# Mutating a minibinder against a MoaD family protein

The binder covers a patch of β-strands and neighbouring loops on a MoaD family protein, where hydrophobic side chains lie among charged ones. All structures and binding effects described here are computed predictions, not measurements.

Target: MLDDAPSRTGKHQAEAAPIVVRLPGVLVDLFPGAPRRVEMTASTVKEMVDQLDKSWPGMRDRICDSRPAIRKHMNVFVEGERATLKTKLRPGVEVFVLTAISGG

Starting binder, 87 residues: MDERIERYARRAERILEAYEEAARAPENERKGRRFPRIFVKDAEFLARALREGAKSFGGMTLEDLDQHIEVHEKIAEEIERRIEEAR

Each step applies the binder mutations in its heading to the working design, the best so far. They are carried forward only where stated.

## Step 1: p.Asp42Met + p.Gln67Met

Asp42, in binder helix 3, hydrogen-bonds to the target's Ile101–Ser102 loop; Gln67, in helix 4, hydrogen-bonds to target Arg22. Predicted affinity is essentially unchanged. Met42 gives up its hydrogen bonds, while Met67 spreads over target Arg22, Leu23, Pro24, Phe96 and Leu98. Added packing may offset the lost polar contacts.

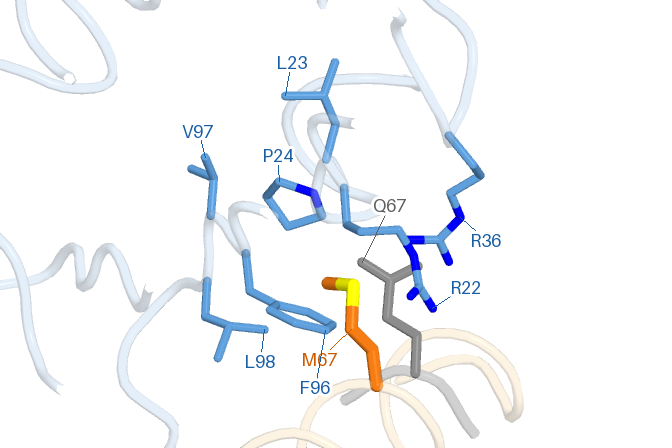
Close-up of p.Gln67Met near target Arg22, Phe96 and Leu98, with the old side chain gray, the new one orange and target residues blue. Throughout, dashed lines are the polar contacts of just the one model drawn; the discussion ignores those that don't recur across predictions.

## Step 2: p.Met60Phe + p.Gln67Met

Met60, in a binder loop, rests on target Ile101, and Gln67 contacts target Arg22. The variant ranks about level. Phe60 still meets Ile101 and Met67 again trades a hydrogen bond for packing, suggesting that both sites tolerate these hydrophobic replacements.

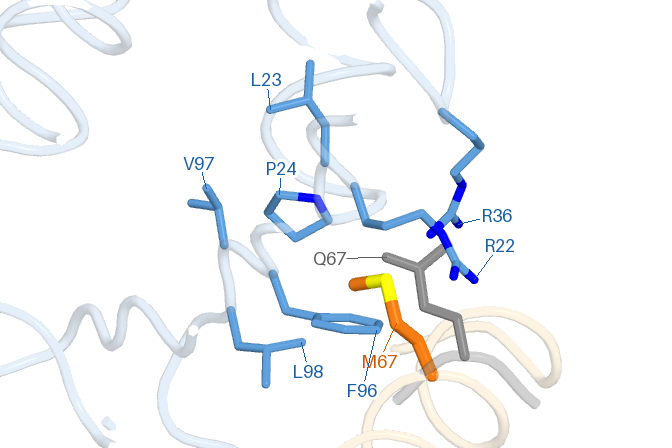
p.Gln67Met with target Arg22, Pro24, Phe96 and Leu98.

## Step 3: p.Asp42Ser + p.Lys74Met

Asp42 bonds to the target's Ile101–Ser102 loop, while Lys74 in helix 4 only grazes target Glu94 and Phe96. This variant is expected to be a weaker binder. No reliable binding geometry emerges, so contacts cannot show which mutation is responsible.

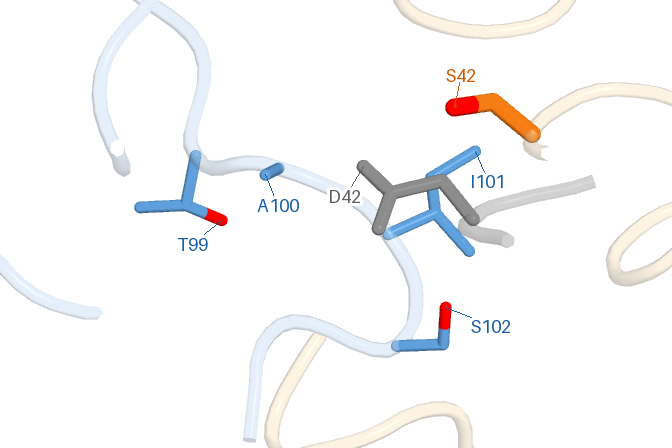
p.Asp42Ser beside target Ala100, Ile101 and Ser102.

## Step 4: p.Phe39Leu + p.Val71Tyr

Phe39 in helix 3 touches target Asn75; Val71 in helix 4 sits on the target strand bearing Phe96 and Leu98. Predicted affinity falls. The binder's placement becomes uncertain. Tyrosine may be too bulky against that strand, though Leu39 could also contribute.

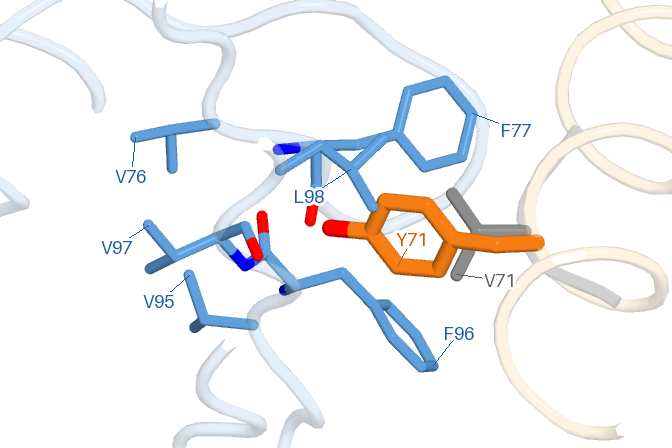
p.Val71Tyr overlaid on the earlier pose, with target Phe77, Phe96 and Leu98.

## Step 5: p.Leu65Ile + p.Val71Ala

Leu65 in helix 4 has no consistent target contact, whereas Val71 lies against target Phe96 and Leu98. The pair is predicted to stabilize the complex and enters the working design. Ala71 keeps only Phe96, and binder Glu63 gains a salt bridge to target Arg36. A smaller residue may let the helix settle better, although Ile65 could share the credit.

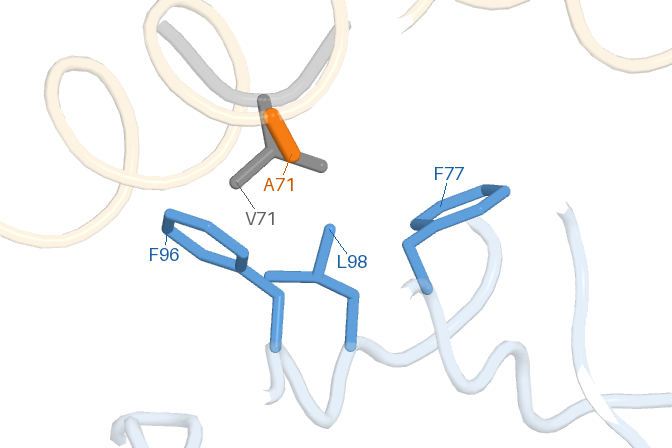
p.Val71Ala facing target Phe77, Phe96 and Leu98.

## Step 6: p.Glu63Asp + p.Asp64Glu

Both helix 4 acids form salt bridges with target Arg36, and Asp64 also bonds to the backbone of target Gly25. The swap ranks lower. It yields no dependable docked structure. Charge is conserved, so side-chain reach may matter here.

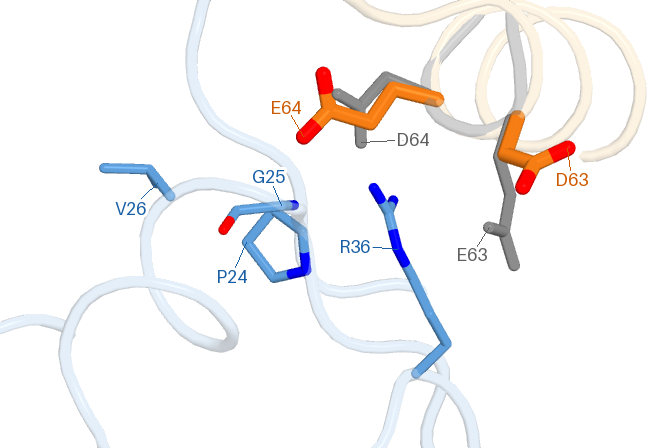
p.Glu63Asp + p.Asp64Glu overlaid on the earlier pose, with target Gly25 and Arg36.

## Step 7: p.Lys41Glu + p.Gln67Met

Lys41 in helix 3 leans on target Ser102. Gln67 now touches target Arg22 and hydrogen-bonds to target Leu23 and Arg36. Little changes in predicted affinity. Glu41 scarcely reaches Ser102, and Met67 contacts target Arg22, Leu23 and Leu98, again apparently an even exchange.

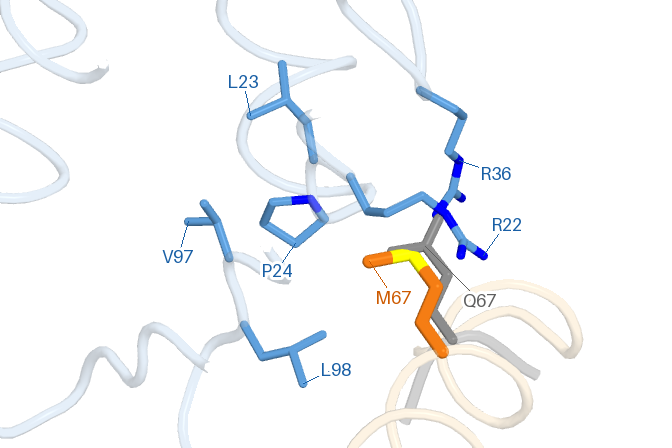
p.Gln67Met among target Arg22, Leu23, Arg36 and Leu98.

## Step 8: p.Lys31Leu + p.Pro36Asp

Neither Lys31 in helix 2 nor Pro36 in the following loop regularly touches the target. The result is expected to be a much stronger binder and becomes the working design. Asp36 forms a salt bridge with target Arg82, binder Ile38 joins it there, and binder Phe39 gains target Gly80 and Glu81. The new charge pair plausibly anchors this edge, though an indirect effect of Leu31, still out of contact, remains possible.

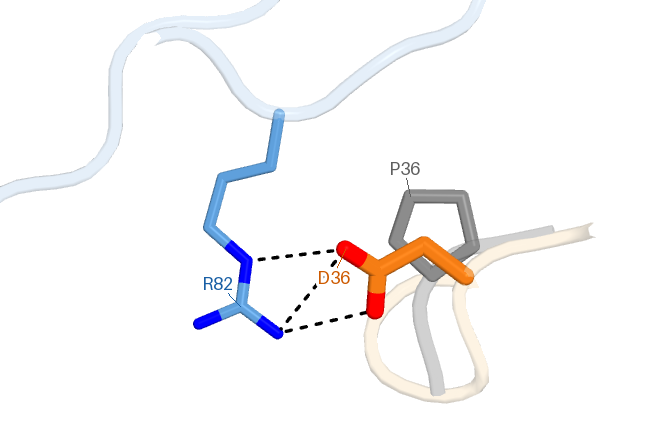
p.Pro36Asp beside target Arg82, with the old binder overlaid on the new pose.

## Step 9: p.Ala9Leu + p.Phe39Leu

Ala9 in helix 1 makes no lasting target contact; Phe39 spans target Phe77, Gly80 and Glu81. These mutations are predicted to destabilize the complex. Leu39 retains only Phe77. Reduced coverage may contribute, but so may Leu9, acting within the binder.

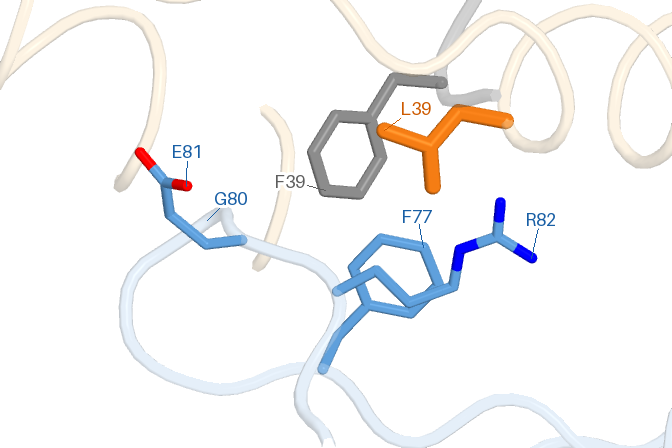
p.Phe39Leu with target Phe77, Gly80 and Glu81.

## Step 10: p.Arg33His + p.Ile75Leu

The binder's loop residue Arg33 forms a salt bridge with target Glu81, and Ile75 in helix 4 contacts target Phe77 and Phe96. Predicted affinity falls sharply. The model cannot place the binder with confidence. Shorter, mostly neutral histidine probably cannot sustain the bridge, and leucine may fit the aromatic pair less well.

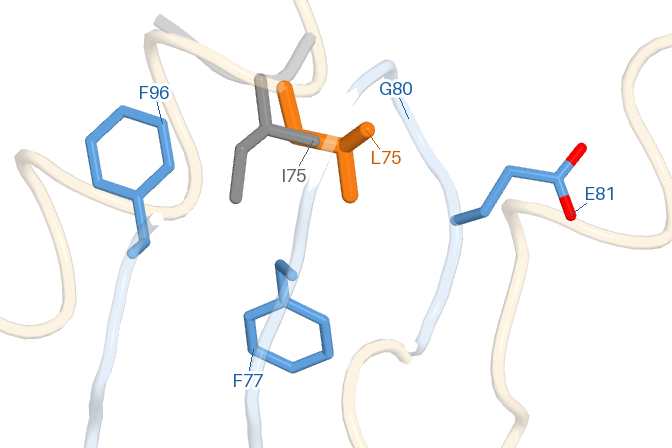
p.Ile75Leu overlaid on the earlier pose, with target Phe77 and Phe96.

## Step 11: p.Thr61Ser + p.Gln67Asp

Thr61, in a loop, has no regular partner. Gln67 bonds to the backbone of target Leu23 and Gly25 and touches target Pro24 and Leu98. The variant ranks lower. Ser61 brushes target Arg36, and Asp67 pairs with target Arg22 and Arg36. Binder Asp36 and Ile38 lose packing on target Arg82, which may outweigh the new bridges.

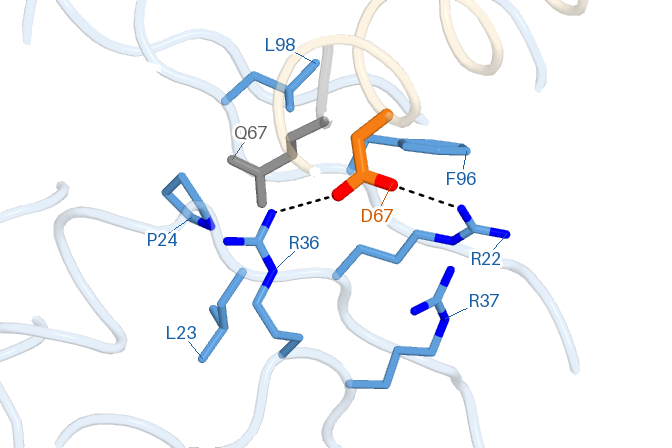
p.Gln67Asp near target Arg22, Leu23 and Arg36.

## Step 12: p.Phe39Leu + p.Gln67Asp

Phe39 covers target Phe77, Gly80 and Glu81, while Gln67 bonds to the target backbone around Pro24. Predicted affinity holds roughly steady. Leu39 again keeps only Phe77, and Asp67 bridges to target Arg36 and Arg37. Each mutation appeared earlier in a lower-ranking pair, and the contacts do not explain why this combination is tolerated.

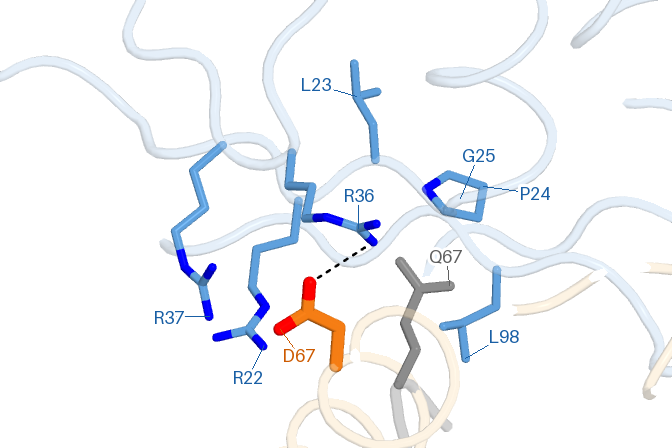
p.Gln67Asp near target Gly25, Arg36 and Arg37.

## Step 13: p.Arg33Leu + p.Leu46Ile

Arg33 pairs with target Glu81; Leu46 in helix 3 touches target Ile101. A much weaker binder is expected. Ile46 preserves its contact, but Leu33 has no partner, and packing around target Gly80 and Arg82 recedes. The missing salt bridge is the likelier cause.

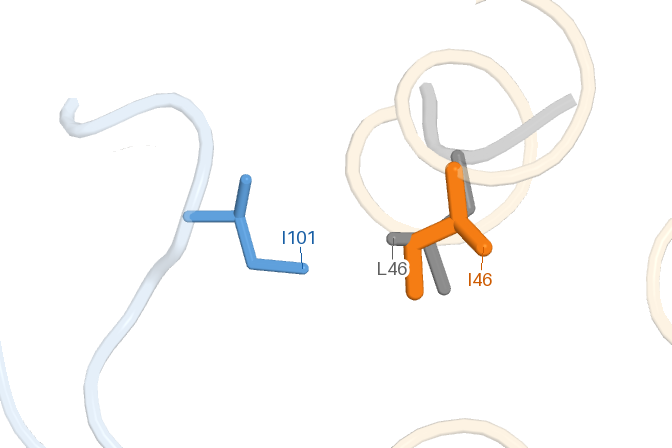
p.Leu46Ile against target Ile101.

## Step 14: p.Asp36Trp + p.Glu78Tyr

Asp36 pairs with target Arg82, and Glu78 in helix 4 lies against the like-charged target Glu79. This variant ranks far lower. The binder shifts: Tyr78 meets target Glu79 and Gly80, Trp36 finds no partner, and binder Arg33 loses target Glu81. Losing both salt bridges probably loosens this edge.

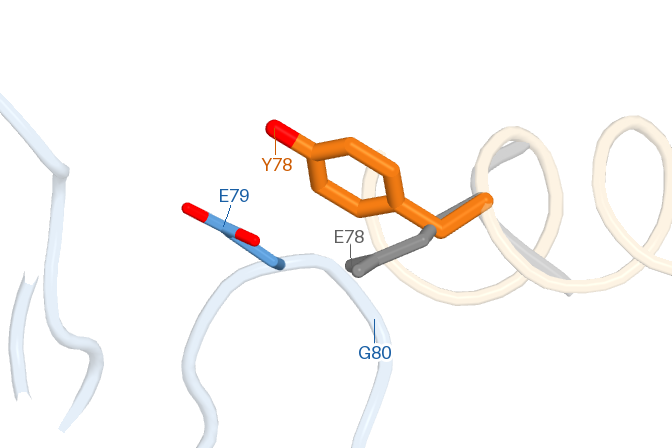
p.Glu78Tyr by target Glu79 and Gly80, with the old binder overlaid on the new pose.

## Step 15: p.Asn28Leu + p.Lys41Gln

Asn28 in helix 2 has no stable contact, and Lys41 now just brushes target Ser102. Predicted affinity rises, and both mutations join the working design. Leu28 remains out of contact, Gln41 skims target Ser102 and Gly103, and binder Arg82 gains a bridge to target Glu79. These small changes do not clearly explain the gain.

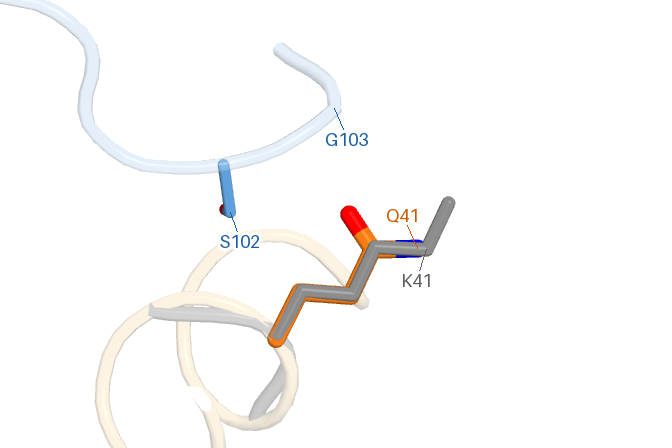
p.Lys41Gln beside target Ser102 and Gly103.

## Step 16: p.Phe45Glu + p.Glu78Arg

Phe45 in helix 3 rests on target Ile101, and Glu78 adjoins target Glu79. The pair is predicted to destabilize the complex severely. Arg78 does form a salt bridge with Glu79, but Glu45 puts a charge against hydrophobic Ile101, probably at greater cost. Packing on target Phe77, Gly80 and Arg82 also diminishes.

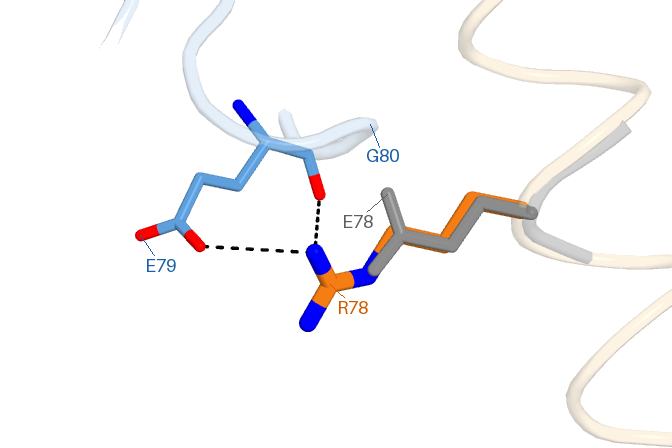
p.Glu78Arg by target Glu79 and Gly80, with the old binder overlaid on the new pose.

## Step 17: p.Ile75Ala + p.Ile79Phe

Ile75 contacts target Phe77 and Phe96; Ile79, one helical turn further, covers target Gly80. Predicted affinity falls steeply. Ala75 touches only Gly80, which Phe79 hardly reaches. Alanine probably leaves a hydrophobic gap that the neighbouring ring cannot fill.

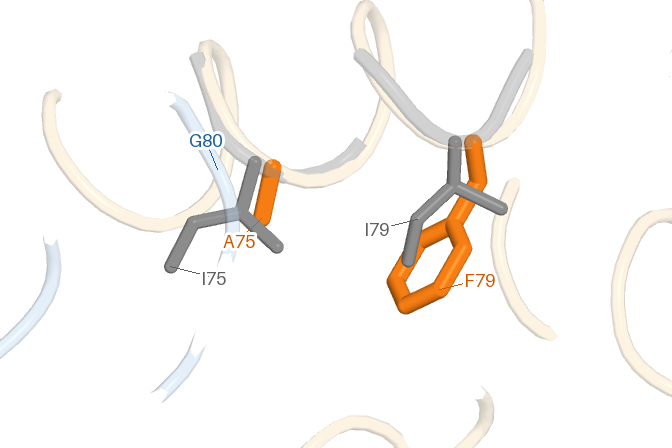
p.Ile75Ala + p.Ile79Phe at target Gly80, with the old binder overlaid on the new pose.

## Step 18: p.Phe39Tyr + p.Ile79Tyr

Phe39 and Ile79 both lie against target Gly80, with Phe39 also reaching target Phe77 and Glu81. The variant is expected to be a far weaker binder. Tyr39 hydrogen-bonds to the backbone of target Gly80 and Arg82, but Tyr79 makes only glancing contact, and binder Asp42 loses its bond to target Ser102. Two tyrosines may crowd the Gly80 turn.

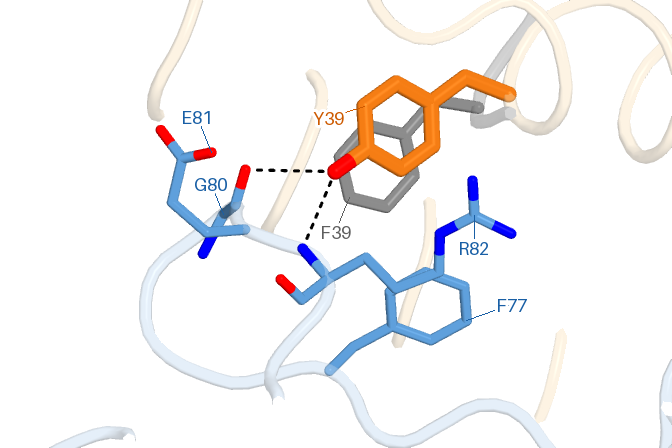
p.Phe39Tyr with target Phe77, Gly80 and Arg82.

## Step 19: p.Lys74Tyr + p.Glu78Phe

Lys74 bridges to target Glu94 and touches target Phe96, but sits near the like-charged target Arg22. Glu78 still abuts target Glu79. The pair ranks higher and is carried forward. Tyr74 lies on Glu94 and Phe96, and Phe78 on Glu79. Removing two repulsions while adding broad rings may more than repay the lost salt bridges, which include that from binder Arg82 to Glu79.

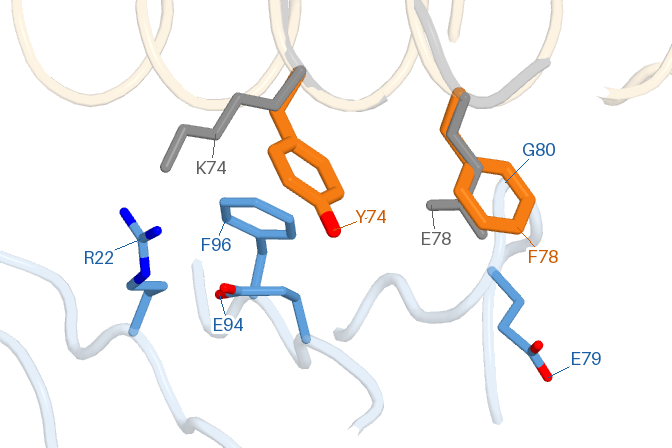
p.Lys74Tyr + p.Glu78Phe with target Arg22, Glu79, Glu94 and Phe96.

## The final design and what the target favors

The best design comes from step 19. It ranks far higher than the start and has a confidently predicted interface. It carries p.Asn28Leu + p.Lys31Leu + p.Pro36Asp + p.Lys41Gln + p.Leu65Ile + p.Val71Ala + p.Lys74Tyr + p.Glu78Phe.

Final binder: MDERIERYARRAERILEAYEEAARAPELERLGRRFDRIFVQDAEFLARALREGAKSFGGMTLEDIDQHIEAHEYIAEFIERRIEEAR

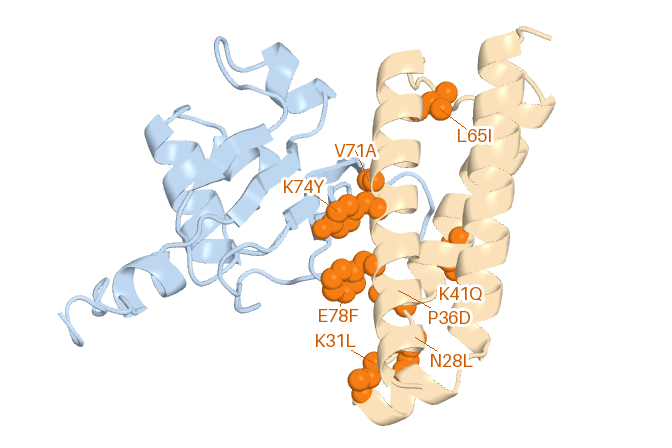
The final complex, with the target pale blue, the binder pale orange and side chains that differ from the start as orange spheres.

The predictions favor a hydrophobic centre with matched charges at its edges. Binder Phe45, Leu46 and Met60 gather around target Ile101, while binder Ile38, Phe39 and Ile75 cover target Phe77. Over target Phe96, the favored arrangement is a small residue at binder position 71, isoleucine at 75 and an aromatic ring at 74. At the edges, binder Arg33, Asp36 and Glu63 complement target Glu81, Arg82 and Arg36, respectively. Binder position 67 accepts glutamine or methionine.

Since mutations came in pairs, individual roles remain inferences. The predictions disfavor variants that remove the charge at binder position 33 or 36, introduce one at 45, replace Ile75, or put a ring at 71 or 79. A new salt bridge or hydrogen bond is not expected to help when established packing is lost with it.